# Tuning a minibinder against a TetR/AcrR family regulator

The starting design was a 78-residue minibinder, modelled with its first and third helices lying against a TetR/AcrR family transcriptional regulator from Enterobacterales.

Target sequence: MKRERVVLREGAVGLSIDAVAKEAGVSKATVMYDHKSKQDLLSDLISRLMSVEEERVQQAIAESNNTPHPALYGRIISASNALSHTERAVVLAVSASLANDTNIRDTMRSCTNKDLDEIKRGPKPDAAVLVYLALSGIYCQEFFDFYKWSPGERDKIIEGIRCLYESYPDKSE

Starting binder sequence: NLFMDKATVQLHMLATQAFIEILEEKNPDGDDPDIRKAIRELKELKDELQELKDSDDIDMEEVFETFDDALLILLEFL

Predicted starting complex, target first:
Amino acid sequence: MKRERVVLREGAVGLSIDAVAKEAGVSKATVMYDHKSKQDLLSDLISRLMSVEEERVQQAIAESNNTPHPALYGRIISASNALSHTERAVVLAVSASLANDTNIRDTMRSCTNKDLDEIKRGPKPDAAVLVYLALSGIYCQEFFDFYKWSPGERDKIIEGIRCLYESYPDKSE
Amino acid sequence: NLFMDKATVQLHMLATQAFIEILEEKNPDGDDPDIRKAIRELKELKDELQELKDSDDIDMEEVFETFDDALLILLEFL
Repeated sequence: MKRERVVLREGAVGLSIDAVAKEAGVSKATVMYDHKSKQDLLSDLISRLMSVEEERVQQAIAESNNTPHPALYGRIISASNALSHTERAVVLAVSASLANDTNIRDTMRSCTNKDLDEIKRGPKPDAAVLVYLALSGIYCQEFFDFYKWSPGERDKIIEGIRCLYESYPDKSE
Repeated sequence: NLFMDKATVQLHMLATQAFIEILEEKNPDGDDPDIRKAIRELKELKDELQELKDSDDIDMEEVFETFDDALLILLEFL
């Protein structure tokens, strides 16, 4: 039973609060009793989860070197994958924490600025920004469960977004 | 203001519901008593958030403490 749960959580290796407490030589009760220490632990765990997600995106970008815009196509490819429950939980935990955690808010602002700056440095920057925002819209619908796609509908939307970029006019200045 | 506070609580409730769904996926047969207990506790915390949201004067510190408890429950299983 416990071994089966550990196997099912392999994608979150090292992100167990029980494991972190044991490494620090304190009980879970000690962590939960000290409100300041608890908030620091939660912020650190959320930041670790965000880093795992960023590594997945960067891998997709690295695999997109044969595309017209690797930073953009890597994100399109990443968006084509089924949404993991861990990804959704991380996004929602981050979103909720923005209300009272300025470190997480600053991190999200920095990540967003870096993403958009990278996207704008590639070909057809206006089109690339539109695609980036369209992908964000899909994630929003899915993270907040606002809309359910029919079978194949999501794939058609992702393909349409890619076609939006490819068909967008090249503007020579 | 009260409008922004209610929207903030609604986001915390949505996150708590997503935590319930993750644990349900990890225990599809319902056989793990630790996961069943965690789901029950998350549902109680979501109900507490709803009660706070329905107040005319929302105690936002209590909202954040309630959500921290929900997050700690989820992290036990990650």

Binder helix 1 followed the target helix that runs through H85, A89, L92 and A96, and also reached target F144. Binder helix 3 bridged from target A93, A96, A99 and N100 to a second patch around K38, L42 and L45. All structures and binding effects here are computed, and only experiments could confirm them.

Each variant was compared with its parent, the best design up to that point.

## 1. L78Q

The binder's last residue, L78, lay in a loop and only grazed target S16 and L49. Glutamine was predicted to be harmless, and the parent was kept. In a shifted pose, Q78 rested against target L49, suggesting that this contact does not need a fully nonpolar side chain.

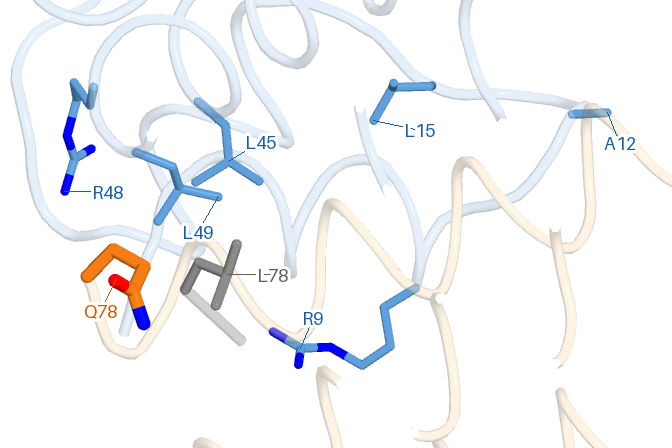
L78Q near target L15, L45, R48 and L49, with the old side chain in gray, the new one in orange and target residues in blue. Throughout, dashed lines are the polar contacts of just the one model drawn; the text follows the consensus of the predictions, so the two can differ.

## 2. F67Y

F67, in binder helix 3, lay against target A93 and A96. The tyrosine variant ranked lower and was set aside. It could not be placed reliably on the target, perhaps because alanine side chains offer the added hydroxyl no hydrogen-bond partner.

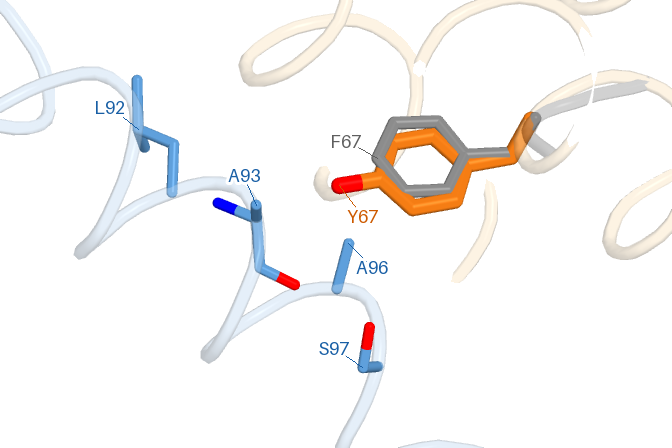
F67Y laid onto the parent's pose, with target L92, A93, A96 and S97.

## 3. D68W

D68, in binder helix 3, made only glancing contact with target K38 and Q39. Tryptophan left predicted affinity about the same and was not adopted. The binder took a different pose, with W68 against target V31, K38, L41 and L42. A broader contact at one position need not improve an interface that rearranges around it.

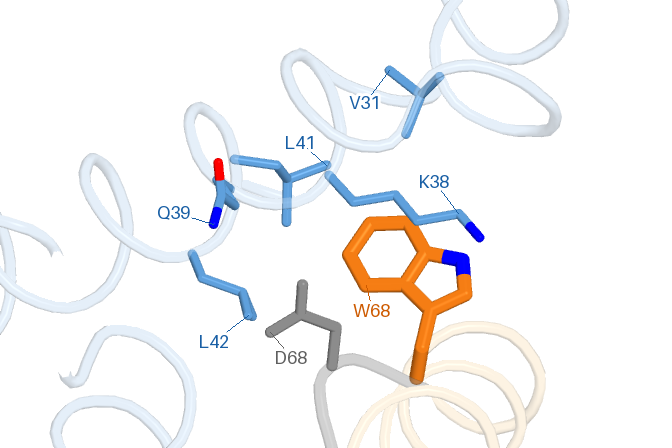
D68W with target V31, K38, Q39, L41 and L42.

## 4. F77W

F77, at the end of binder helix 3, had no consistent contact with the target. Tryptophan was predicted to strengthen binding, and this variant became the parent. The pose shifted, but W77 found no lasting partner either, so contacts do not explain the gain. The larger ring may help the binder's own packing.

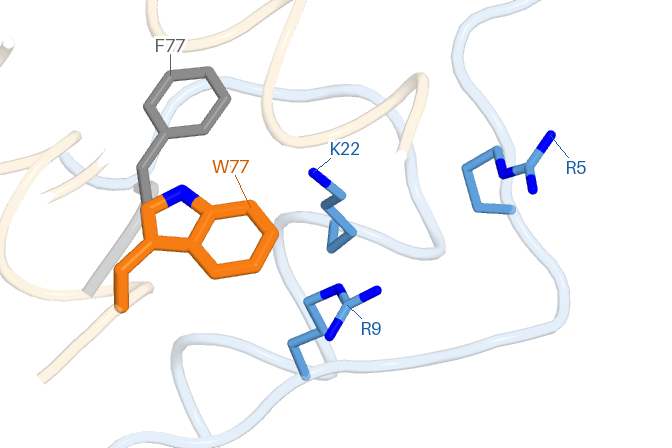
F77W with target R5, R9 and K22.

## 5. L11E

L11, in binder helix 1, nestled against target S95, A96 and F144. With glutamate, predicted affinity decreased sharply, and leucine was retained. No reliable pose emerged. The likely cost was pulling a charged group out of water and into a largely nonpolar site.

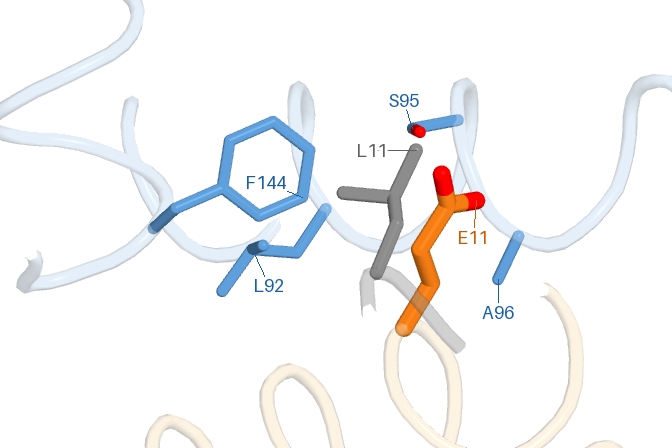
L11E with target L92, S95, A96 and F144.

## 6. F19Y

F19, in binder helix 1, covered target A89 and A93. Tyrosine was predicted to be very harmful and was rejected. The binder's placement became uncertain, as it had with F67Y. A ring fitted closely over alanines probably leaves a hydroxyl neither room nor a polar partner.

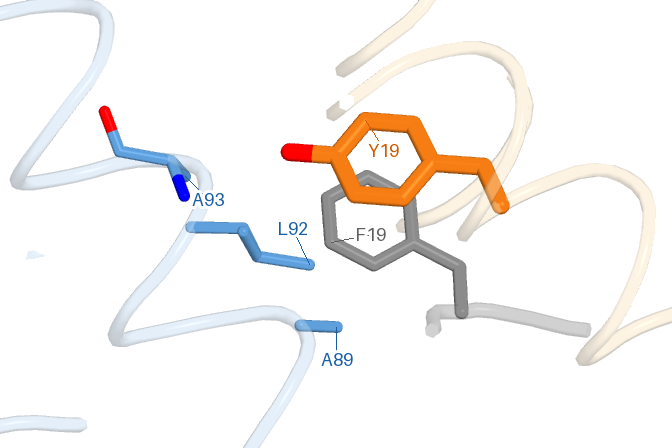
F19Y with target A89, L92 and A93.

## 7. L74F

L74, in binder helix 3, did not steadily touch the target. The phenylalanine variant ranked higher and became the parent, carrying F77W with it. F74 reached target A89 in a shifted pose, while binder I22 lost its contact with that alanine and binder E21 lost its salt bridge to target R88. The longer, flat side chain may have filled a nonpolar gap well enough to outweigh those losses.

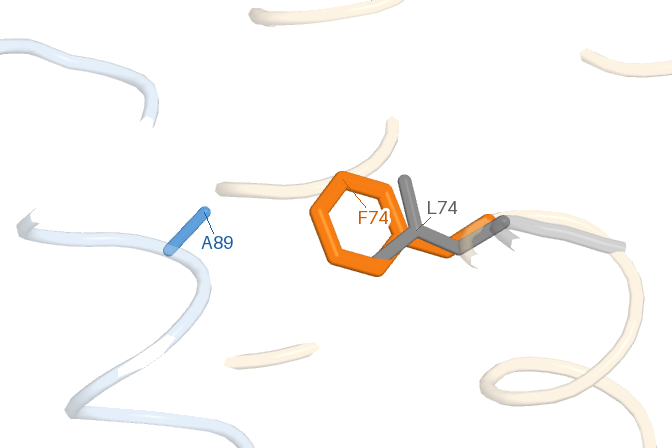
L74F beside target A89, with the old binder laid onto the new pose.

## 8. W77N

Binder W77 still had no regular partner on the target. Replacing it with asparagine was predicted to weaken binding greatly, so tryptophan stayed. N77 also lacked a partner, although the pose shifted to bring binder F67 onto target A93, binder L75 onto target I17, and binder E76 into a backbone hydrogen bond with target K28. These gains do not account for the drop. Asparagine is small, polar and a poor helix former, so it may have unsettled the binder itself.

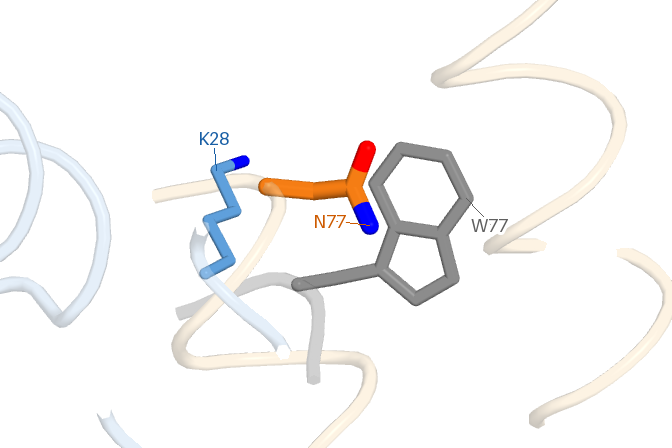
W77N with target K28.

## 9. I22V

In the current parent, I22 of binder helix 1 touched target H85 and T86. Trimming it to valine was predicted to be helpful, and the mutation joined F77W and L74F in the parent. V22 kept only the H85 contact, while binder E76 gained a salt bridge to target K28. Removing one carbon may have let the binder settle more comfortably.

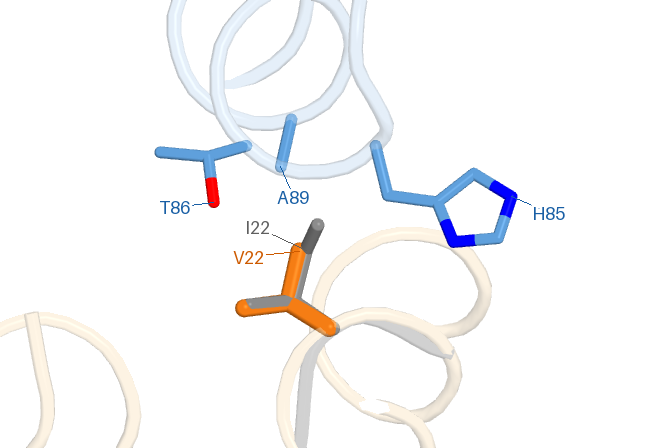
I22V near target H85, T86 and A89, with the old binder laid onto the new pose.

## 10. E25Q

E25, in binder helix 1, leaned on target H85 and hydrogen-bonded to it. The glutamine variant ranked about level with the parent and was not carried forward. Q25 preserved both interactions, suggesting that the negative charge was dispensable.

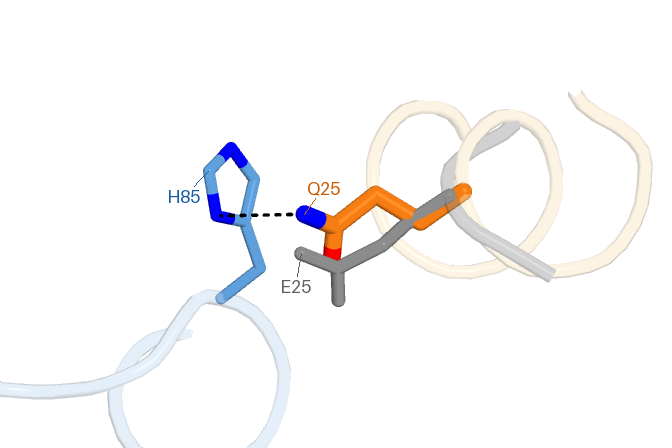
E25Q with target H85.

## 11. W77N

Binder W77, still without a steady target contact, was changed to asparagine again, now in the parent containing V22. Predicted affinity decreased, and the parent stood. N77 again did not engage the target. Binder D68 and E76 picked up target K38 and M32 respectively, while binder L71 lost target I46. The two asparagine variants altered different contacts yet both fell, which points toward a role for tryptophan within the binder.

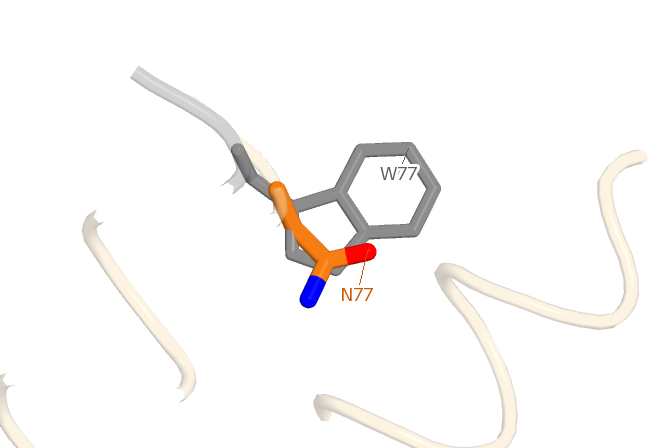
W77N with the old binder laid onto the new pose and no target residue close enough to draw.

## 12. F64Y

F64, in binder helix 3, sat against target A99 and N100. Tyrosine was predicted to be harmless, leaving the parent unchanged. Y64 held both contacts, though the salt bridge from binder E76 to target K28 disappeared. Unlike binder positions 19 and 67, this one borders a polar loop residue, where a hydroxyl can plausibly stay in water.

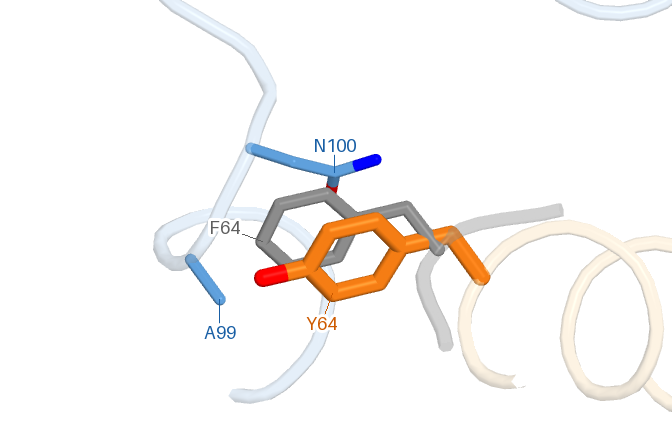
F64Y with target A99 and N100.

## 13. L78G

By this stage, the binder's terminal L78 rested on target L49. Glycine was predicted to weaken binding and was discarded. G78 made no lasting contact. Since glutamine had been tolerated earlier, the position seems to need a side chain long enough to reach target L49, whether or not its tip is polar.

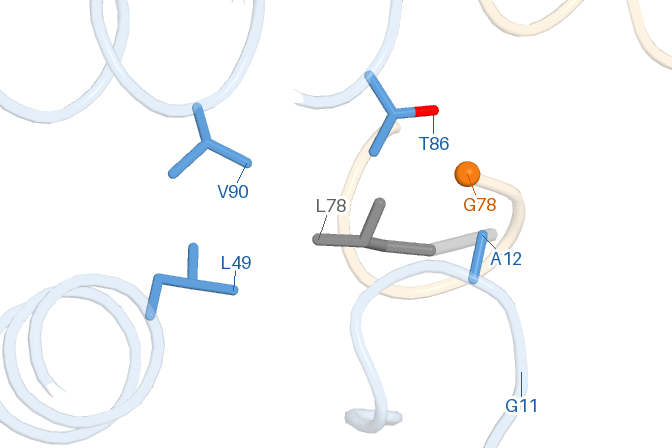
L78G with target G11, A12, L49, T86 and V90.

## 14. L72M

L72, in binder helix 3, fitted among target M32, K38 and L42. The methionine variant ranked lower, so leucine remained. M72 kept target M32 and K38 but lost L42. As the pose shifted, binder F64 left target A99 and N100 and binder D68 left target L42, while binder L75 and L78 gained target L41 and L15 respectively. Branched leucine probably seats this helix better than flexible methionine does.

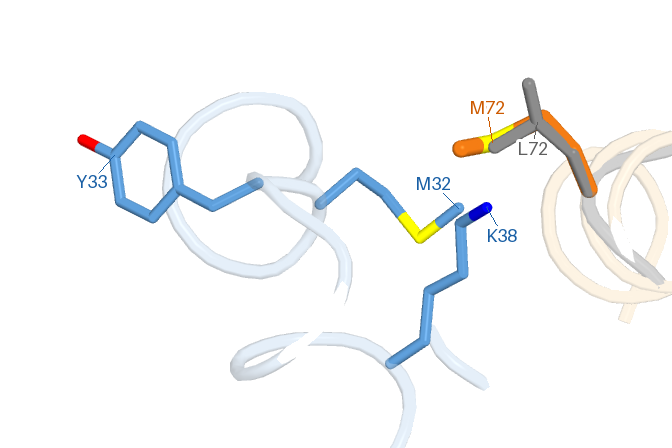
L72M near target M32, Y33 and K38, with the old binder laid onto the new pose.

## 15. F19L

Binder F19, spanning target A89 and A93, was next changed to leucine. Predicted affinity decreased steeply, and the variant was dropped. L19 only brushed target A89. Binder F74 lost that alanine and binder E76 lost its salt bridge to target K28, although binder F67 gained target A93. Taken with F19Y, this suggests that the site needs a side chain both broad and fully nonpolar.

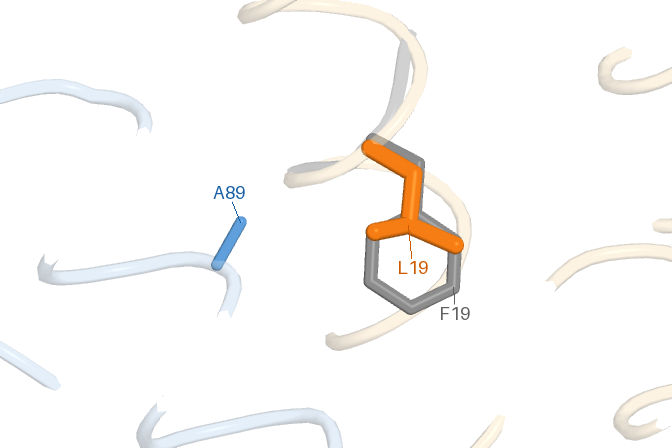
F19L beside target A89, with the old binder laid onto the new pose.

## 16. W77E

Binder W77, which had no stable hold on the target, was replaced with glutamate. The mutation was predicted to be harmful and was not kept. E77 made no steady contact either, leaving the result unexplained by the interface. Glutamate suits helices better than asparagine does, so lost aromatic bulk is a more plausible common cause than helix preference alone.

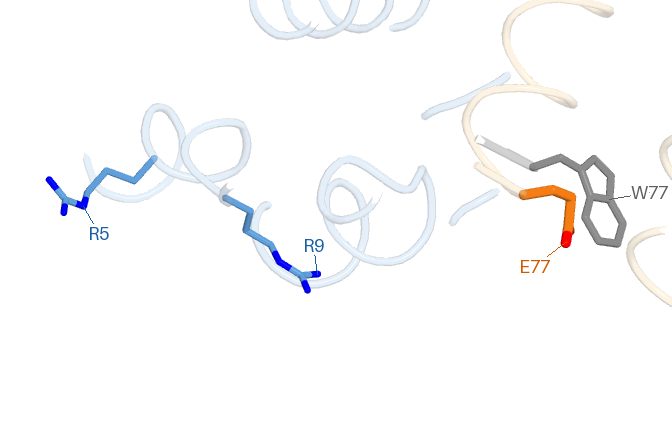
W77E with target R5 and R9.

## 17. E25D

Binder E25, the hydrogen-bond partner of target H85, was shortened to aspartate. Predicted affinity was essentially unchanged, and the parent was retained. D25 still touched and hydrogen-bonded to the histidine, and binder E76 gained a salt bridge to target R3. Position 25 appears to accept polar side chains of differing length and charge.

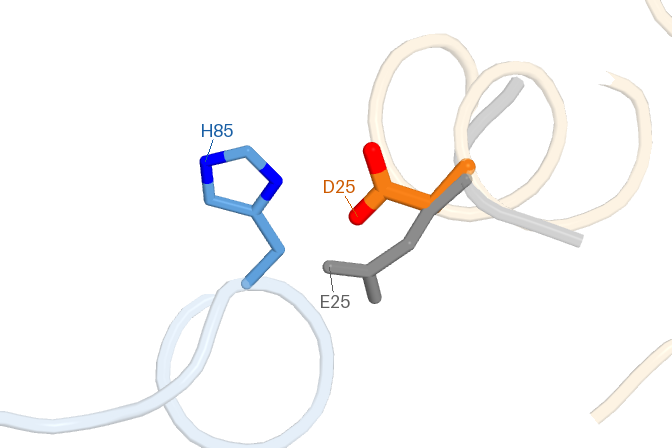
E25D with target H85.

## 18. A15V

A15, in binder helix 1, was tucked against target L92. The valine variant ranked lower, and alanine was kept. V15 still met L92, but binder L11 lost target S95 and binder F64 lost target A99. The extra bulk may have propped the surfaces apart, and valine is also less comfortable in a helix.

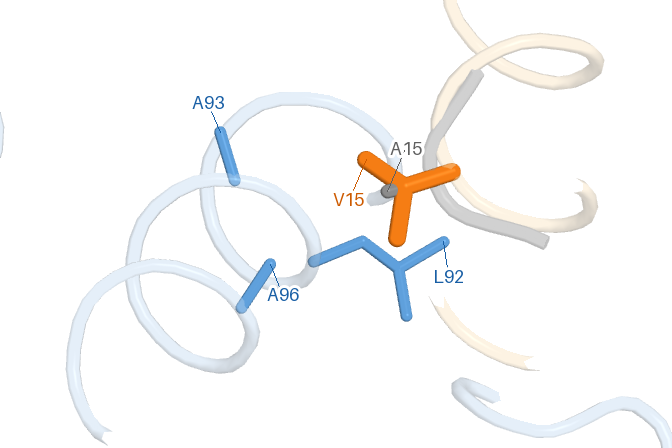
A15V with target L92, A93 and A96.

## The best design

The best design combined F77W, L74F and I22V, and ranked far higher than the start.

Final binder sequence: NLFMDKATVQLHMLATQAFIEVLEEKNPDGDDPDIRKAIRELKELKDELQELKDSDDIDMEEVFETFDDALLIFLEWL

Its interface was predicted with confidence. Binder A18, F19 and F74 converged on target A89, while binder L71, L72 and L75 together covered target I17, M32, K38, L42, L45 and I46. Binder E21, D69 and E76 formed salt bridges with target R88, K38 and K28 respectively.

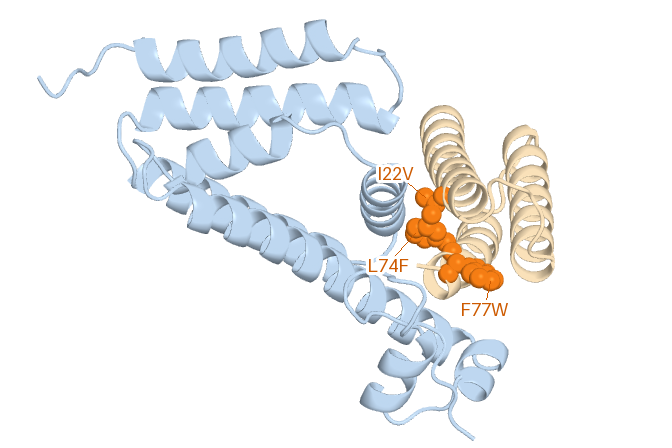
The final complex, with the target in pale blue, the binder in pale orange and side chains that differ from the start as orange spheres.

## What this target wants from a binder

The predictions favor a close, nonpolar fit over the target's alanine-rich helix from A89 to A96. On the binder, that means leucine at 11, a small alanine at 15, and phenylalanine at 19, 67 and 74. Beside target H85, valine is preferred to isoleucine at binder position 22. Along the second patch, the predictions favor leucine at binder position 72 and a side chain at 78 that can reach target L49. Tryptophan is the preferred residue tried at binder position 77, possibly because it supports the fold.

The edges appear more forgiving: binder position 25 accepts glutamate, glutamine or aspartate, and 64 accepts phenylalanine or tyrosine. The binder changes predicted to be most worth avoiding are a negative charge at 11, a hydroxyl or loss of the ring at 19, and a smaller polar residue at 77, followed by a hydroxyl at 67, added bulk at 15, methionine at 72 and glycine at 78.